An arginine on one helix of the target, a DUF1617 family protein from Bacillaceae, reaches out to hydrogen-bond with the backbone of a nanobody's CDR3 loop. Around it lies a mostly helical site that mixes charged and hydrophobic side chains.

Target sequence: MQVTIKNAQIGQAIDLLFHLALKGKESRHRTKLIKLLAERLKEVEEQRKVLAEEYANKDGEEKPIIKDDKYEIGDQDAFQLDIQELYDEEIVIEGGDNQGMLETIKKVLDNCDKDFSGKEAVIYDYLCDQFEKGGNK

Starting nanobody: EVQLVESGGGLVKPGGSLRLSCAASGFTFSIRDMAWFRQAPGKEREFVSKIYTRGITNYADSVKGRFTISRDNAKNSLYLQMNSLRAEDTAVYYCARVEYDGTDETYIWGQGTLVTVSS

Every structure and effect described here is computed, and none is measured. Residues are numbered sequentially along each chain, not by an antibody scheme. Each mutant changes one nanobody residue and is compared with the incumbent, the best design so far.

## Mutant 1: position 31

What happens on changing isoleucine 31 to phenylalanine in CDR1?

Result: Predicted affinity decreases. Ile31 rests against the target's Ile14 and Ala38, whereas the mutant has no reliably predicted pose. The aromatic ring may be too bulky for this patch.

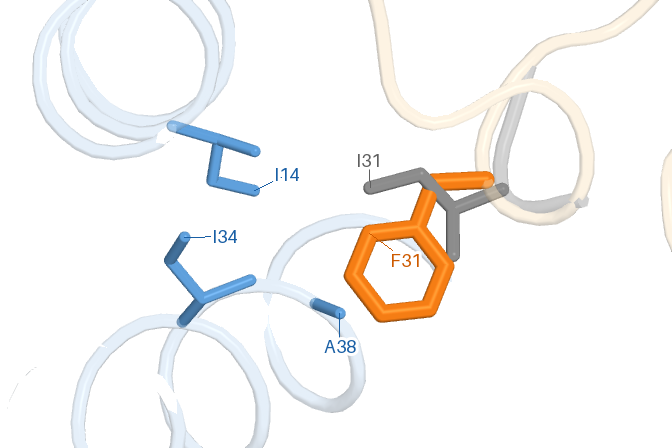
Isoleucine 31 (gray) to phenylalanine (orange), laid onto the incumbent's pose, with target Ile14, Ile34 and Ala38 (blue). The close-ups each come from a single predicted structure, whose polar contacts are dashed; only those that persist from model to model count as bonds in the text.

## Mutant 2: position 32

How does the neighboring mutation, arginine 32 to tyrosine, fare?

Result: Predicted affinity is lower. Arg32 forms a salt bridge with target Asp15, lies against Gly11 and hydrogen-bonds to that glycine's backbone. The mutant cannot be placed with confidence, but the missing positive charge is a plausible cause.

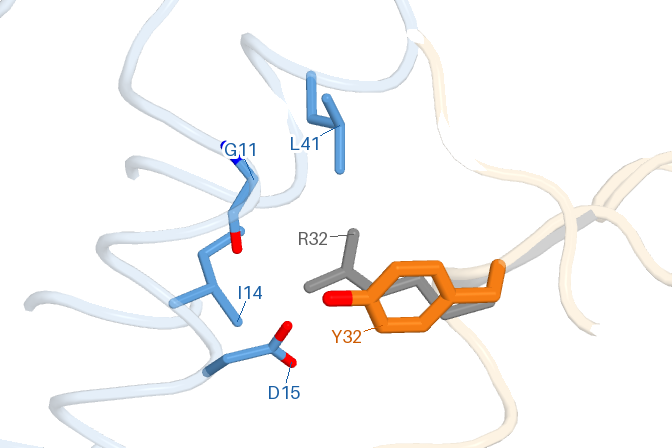
Arginine 32 to tyrosine, laid onto the incumbent's pose, with target Gly11 and Asp15.

## Mutant 3: position 52

In CDR2, what is the effect of tyrosine 52 to arginine?

Result: The mutation is computed to be unfavorable. Tyr52 lies against target Lys49, so arginine could bring two positive charges together. The mutant's pose is too uncertain to confirm this.

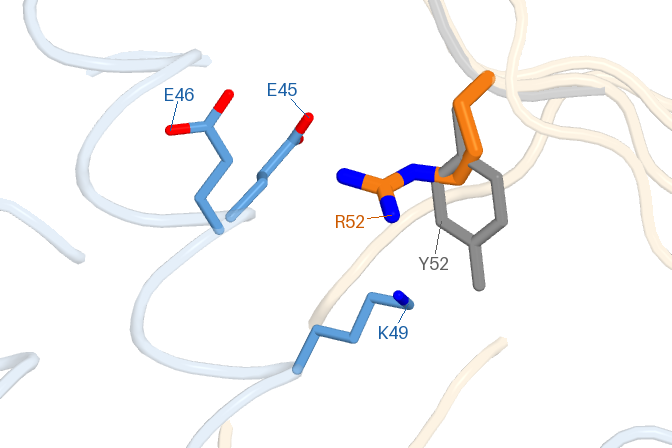
Tyrosine 52 to arginine, laid onto the incumbent's pose, with target Glu45, Glu46 and Lys49.

## Mutant 4: position 103

What follows from threonine 103 to alanine in CDR3?

Result: Predicted affinity increases, and this mutant becomes the incumbent. Thr103 touches the target's Phe79, Gln80 and Ile83, and its backbone hydrogen-bonds to Arg48. Alanine keeps the backbone bond and the Phe79 contact. The shorter list of contacts does not itself explain the gain, though a smaller side chain may fit more easily.

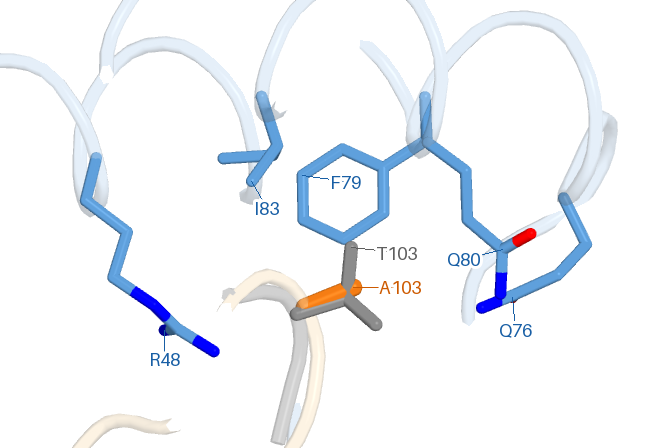
Threonine 103 to alanine, with target Arg48, Phe79, Gln80 and Ile83.

## Mutant 5: position 103

What about alanine 103 to glutamine?

Result: Predicted affinity is much lower, so alanine stays. Its contacts with target Arg48 and Phe79 give way to an uncertain pose. With alanine ahead of both threonine and glutamine, space here seems limited.

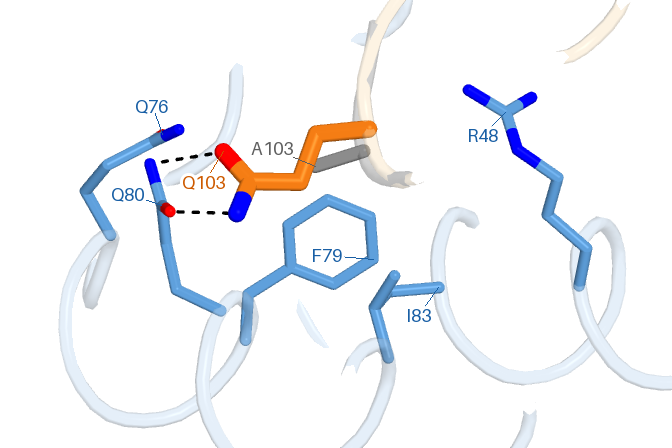
Alanine 103 to glutamine, with target Arg48, Phe79, Gln80 and Ile83.

## Mutant 6: position 56

How does the design respond to isoleucine 56 to aspartate in CDR2?

Result: Predicted affinity is much higher, and Asp56 joins Ala103 in the incumbent. Isoleucine has no consistent contact with the target, while aspartate forms a salt bridge with target Lys49. Giving that lysine a polar partner probably accounts for the gain.

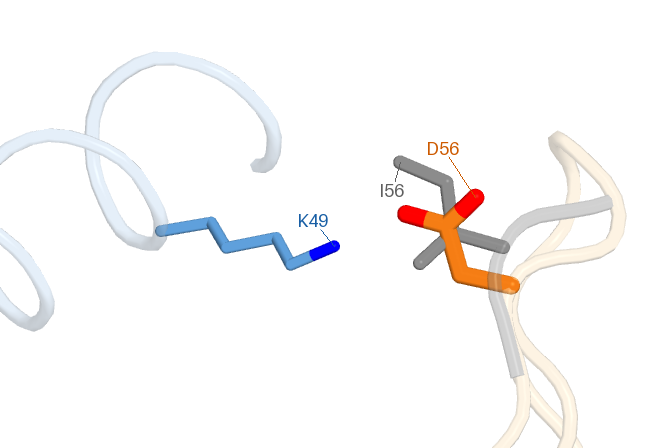
Isoleucine 56 to aspartate, with target Lys49.

## Mutant 7: position 31

Back in CDR1, what does isoleucine 31 to methionine do?

Result: Predicted affinity decreases sharply. Methionine still touches target Ala38 but trades Ile14 for Ile34, and the nanobody's Thr28 settles against target Phe18. Since phenylalanine also loses, the patch seems to favor isoleucine's compact, branched shape over hydrophobicity alone.

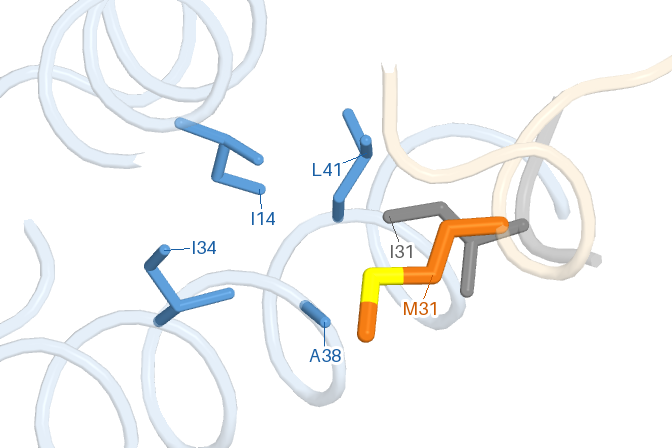
Isoleucine 31 to methionine, with target Ile14, Ile34 and Ala38.

## Mutant 8: position 32

With Asp56 and Ala103 in the nanobody, how does arginine 32 to tyrosine fare?

Result: It is computed to be strongly unfavorable. Arginine still bonds to target Asp15 and Gly11 in the incumbent, and tyrosine again yields no dependable pose. The gains elsewhere apparently cannot replace these interactions.

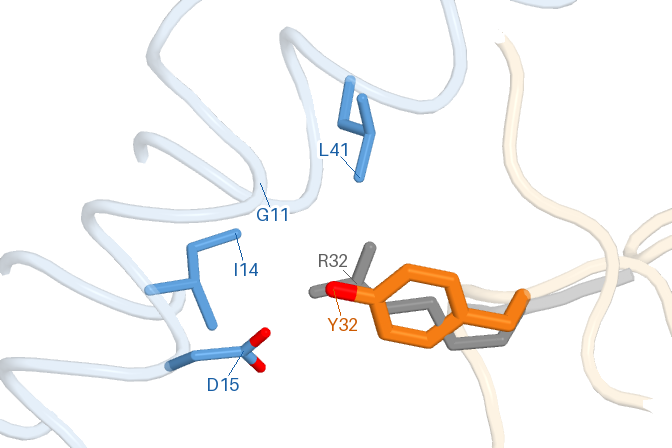
Arginine 32 to tyrosine, with target Gly11, Ile14, Asp15 and Leu41.

## Mutant 9: position 54

What comes of a charge reversal in CDR2, arginine 54 to glutamate?

Result: Predicted affinity is about the same, and the incumbent stays. Arg54 only grazes target Glu46, and glutamate puts a like charge near it. New hydrogen bonds, from nanobody Tyr52 to target Asp69 and from the nanobody's Asp104 backbone to target Arg48, may offset any repulsion.

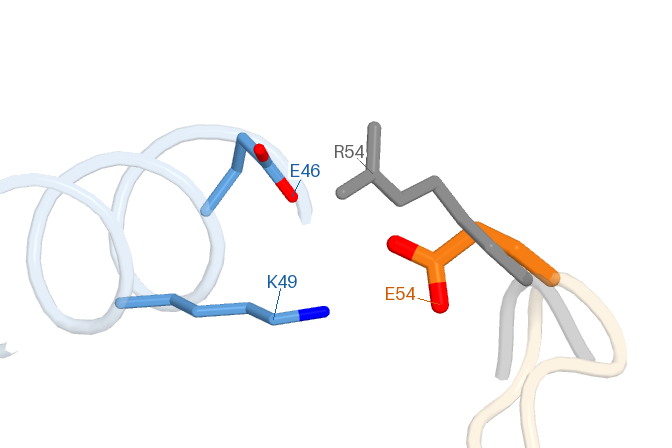
Arginine 54 to glutamate, with target Glu46 and Lys49.

## Mutant 10: position 26

What is the effect of glycine 26 to glutamine in CDR1?

Result: Predicted affinity is essentially unchanged, so glycine remains. Either residue hydrogen-bonds to target His19 through its backbone, which may explain the tolerance. Elsewhere, the nanobody's backbone gains a bond from Asp104 to target Arg48 and loses one from Glu1 to target His19.

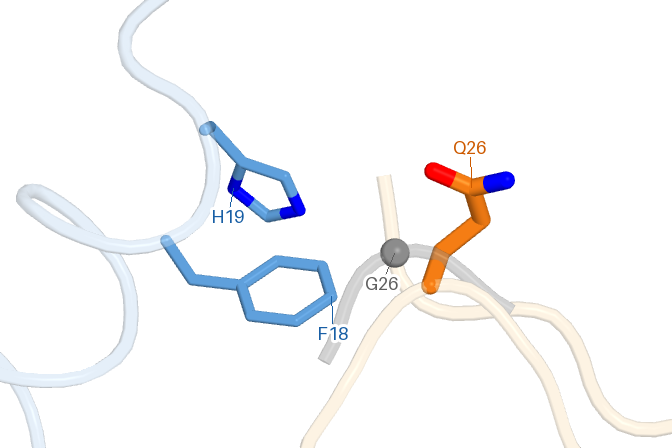
Glycine 26 to glutamine, with target Phe18 and His19.

## Mutant 11: position 32

How does arginine 32 to histidine compare with the incumbent?

Result: Predicted affinity is far lower, and no trustworthy pose emerges. Histidine is shorter and mostly uncharged at neutral pH, so it probably cannot reproduce arginine's bonds to target Asp15 and Gly11.

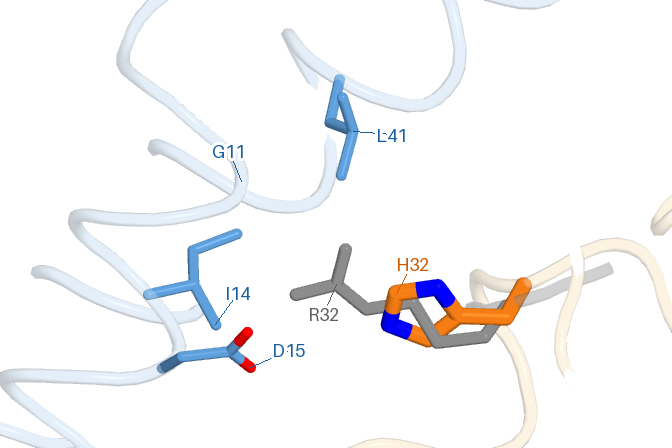
Arginine 32 to histidine, with target Gly11 and Asp15.

## Mutant 12: position 33

What happens with aspartate 33 to leucine in CDR1?

Result: Predicted affinity decreases. Asp33 sits near the like charge of target Glu45, and leucine packs against that glutamate instead. The nanobody's Tyr52 and Thr53 also gain contacts with Glu45, including a hydrogen bond from Thr53, while its Tyr100 loses contact there. This rearrangement may cost more than removing the repulsion saves.

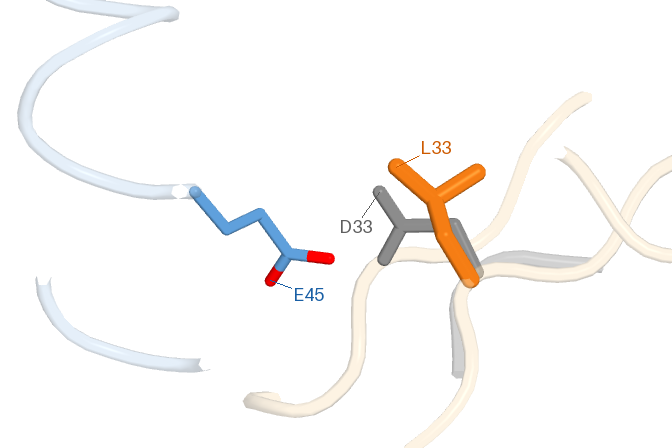
Aspartate 33 to leucine, with target Glu45.

## Mutant 13: position 28

In the same loop, what does threonine 28 to isoleucine do?

Result: The mutation is computed to be favorable, and Ile28 enters the incumbent. Threonine only brushes target Phe18, whereas isoleucine packs against it, a likely source of the gain. The nanobody's backbone also gains the Asp104 bond and loses the Glu1 bond, but that exchange brings no net benefit in mutant 10.

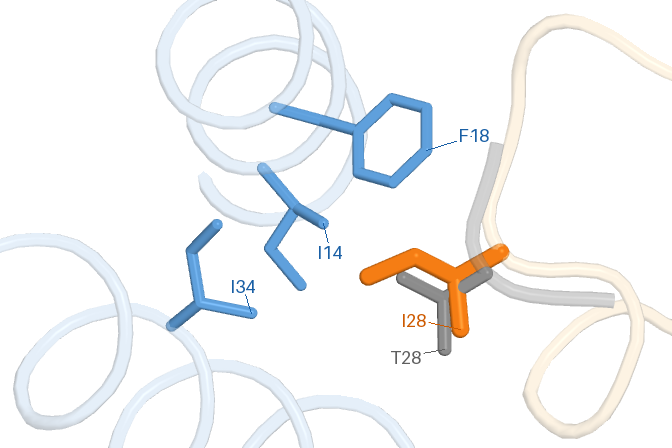
Threonine 28 to isoleucine, with target Ile14, Phe18 and Ile34.

## Mutant 14: position 56

What follows from aspartate 56 to glutamine in CDR2?

Result: Predicted affinity holds about level, and aspartate is kept. A hydrogen bond to target Lys49 replaces the salt bridge, suggesting that a polar partner suffices even without a negative charge.

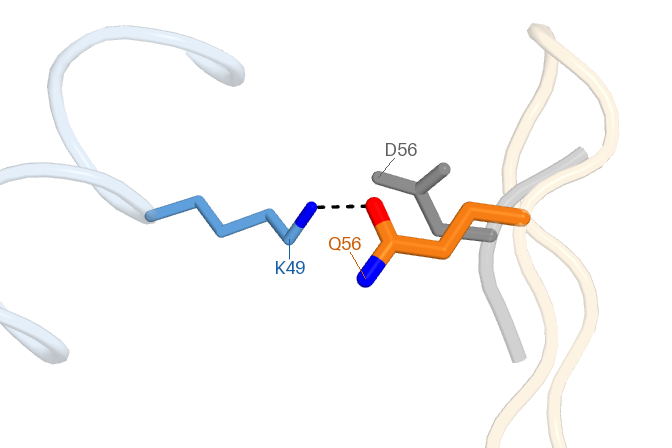
Aspartate 56 to glutamine, with target Lys49.

## Mutant 15: position 107

In CDR3, how does tyrosine 107 to threonine fare?

Result: Predicted affinity is lower. Tyr107 hydrogen-bonds to Asp69 in a target loop, while threonine makes no lasting contact. It also carries a hydroxyl, but is probably too short to reach.

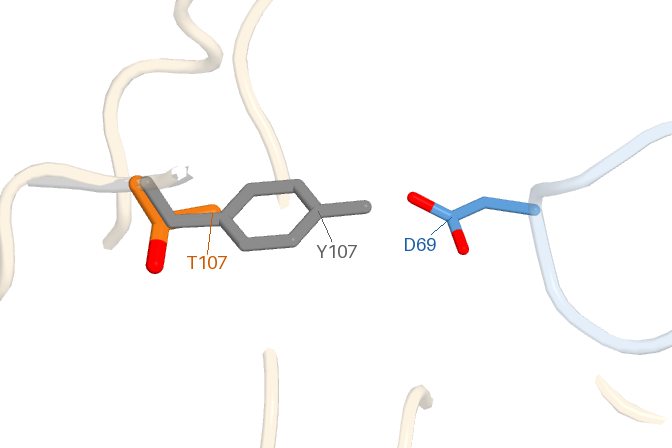
Tyrosine 107 to threonine, with target Asp69.

## Mutant 16: position 26

What comes of glycine 26 to tryptophan in CDR1?

Result: The mutation is computed to be roughly neutral and is not kept. The backbone hydrogen bond to target His19 persists even with this large ring, again suggesting that the side chain matters little.

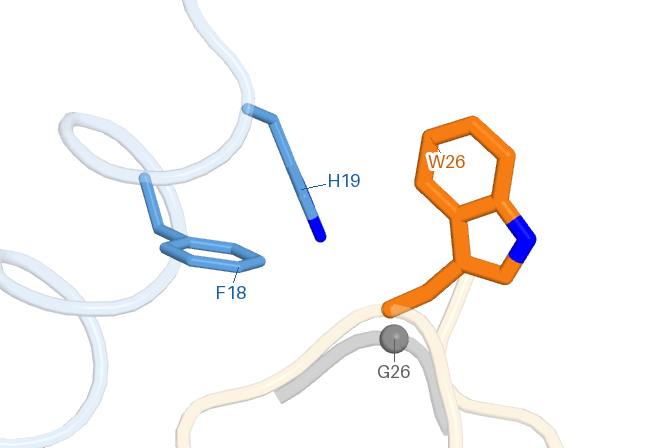
Glycine 26 to tryptophan, with target Phe18 and His19.

## Mutant 17: position 102

What is the effect of glycine 102 to alanine in CDR3?

Result: Predicted affinity hardly changes, and the incumbent stands. Both residues hydrogen-bond to target Arg48 through the backbone, and the added methyl group finds no new contact.

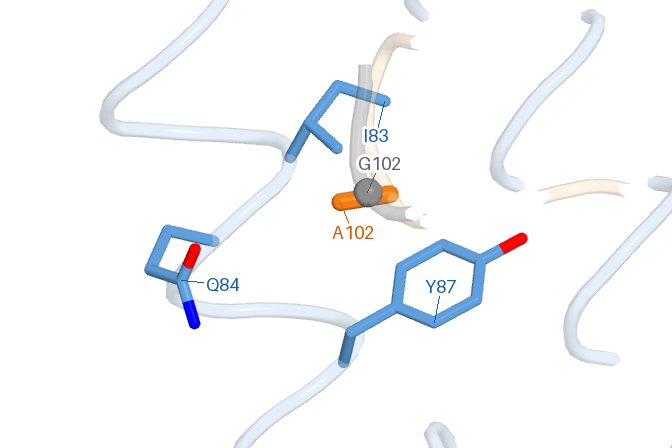
Glycine 102 to alanine, with target Ile83, Gln84 and Tyr87.

## What the predictions favor

The best design overall is mutant 13, which combines threonine 28 to isoleucine, isoleucine 56 to aspartate and threonine 103 to alanine. Its predicted affinity is much higher than that of the starting nanobody, and its interface is modelled with confidence.

Final sequence: EVQLVESGGGLVKPGGSLRLSCAASGFIFSIRDMAWFRQAPGKEREFVSKIYTRGDTNYADSVKGRFTISRDNAKNSLYLQMNSLRAEDTAVYYCARVEYDGADETYIWGQGTLVTVSS

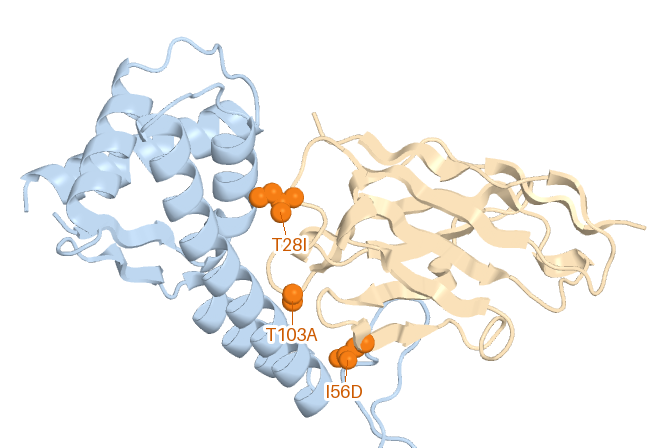
The final complex, with the target pale blue, the nanobody pale orange, and its Ile28, Asp56 and Ala103 side chains as orange spheres.

In CDR1, the predictions favor arginine at 32 for target Asp15 and Gly11, isoleucine at 31 for target Ile14 and Ala38, and a hydrophobic side chain such as isoleucine at 28 for target Phe18. In CDR2, they favor tyrosine at 52 and a polar residue at 56, aspartate or glutamine, both meeting target Lys49.

In CDR3, the backbone of residues 102 to 104 engages target Arg48. A small alanine is preferred at 103, where it touches target Phe79 and Ile83 in the final model, and tyrosine at 107 reaches target Asp69. The nanobody's Arg97 and Glu105 form modelled salt bridges with target Asp15 and Arg48 respectively, though no mutant tests them.

Positions 26, 54 and 102 tolerate the substitutions tried. The predictions argue against phenylalanine or methionine at 31, aromatic replacements at 32, leucine at 33, arginine at 52, larger side chains at 103 and a short one at 107.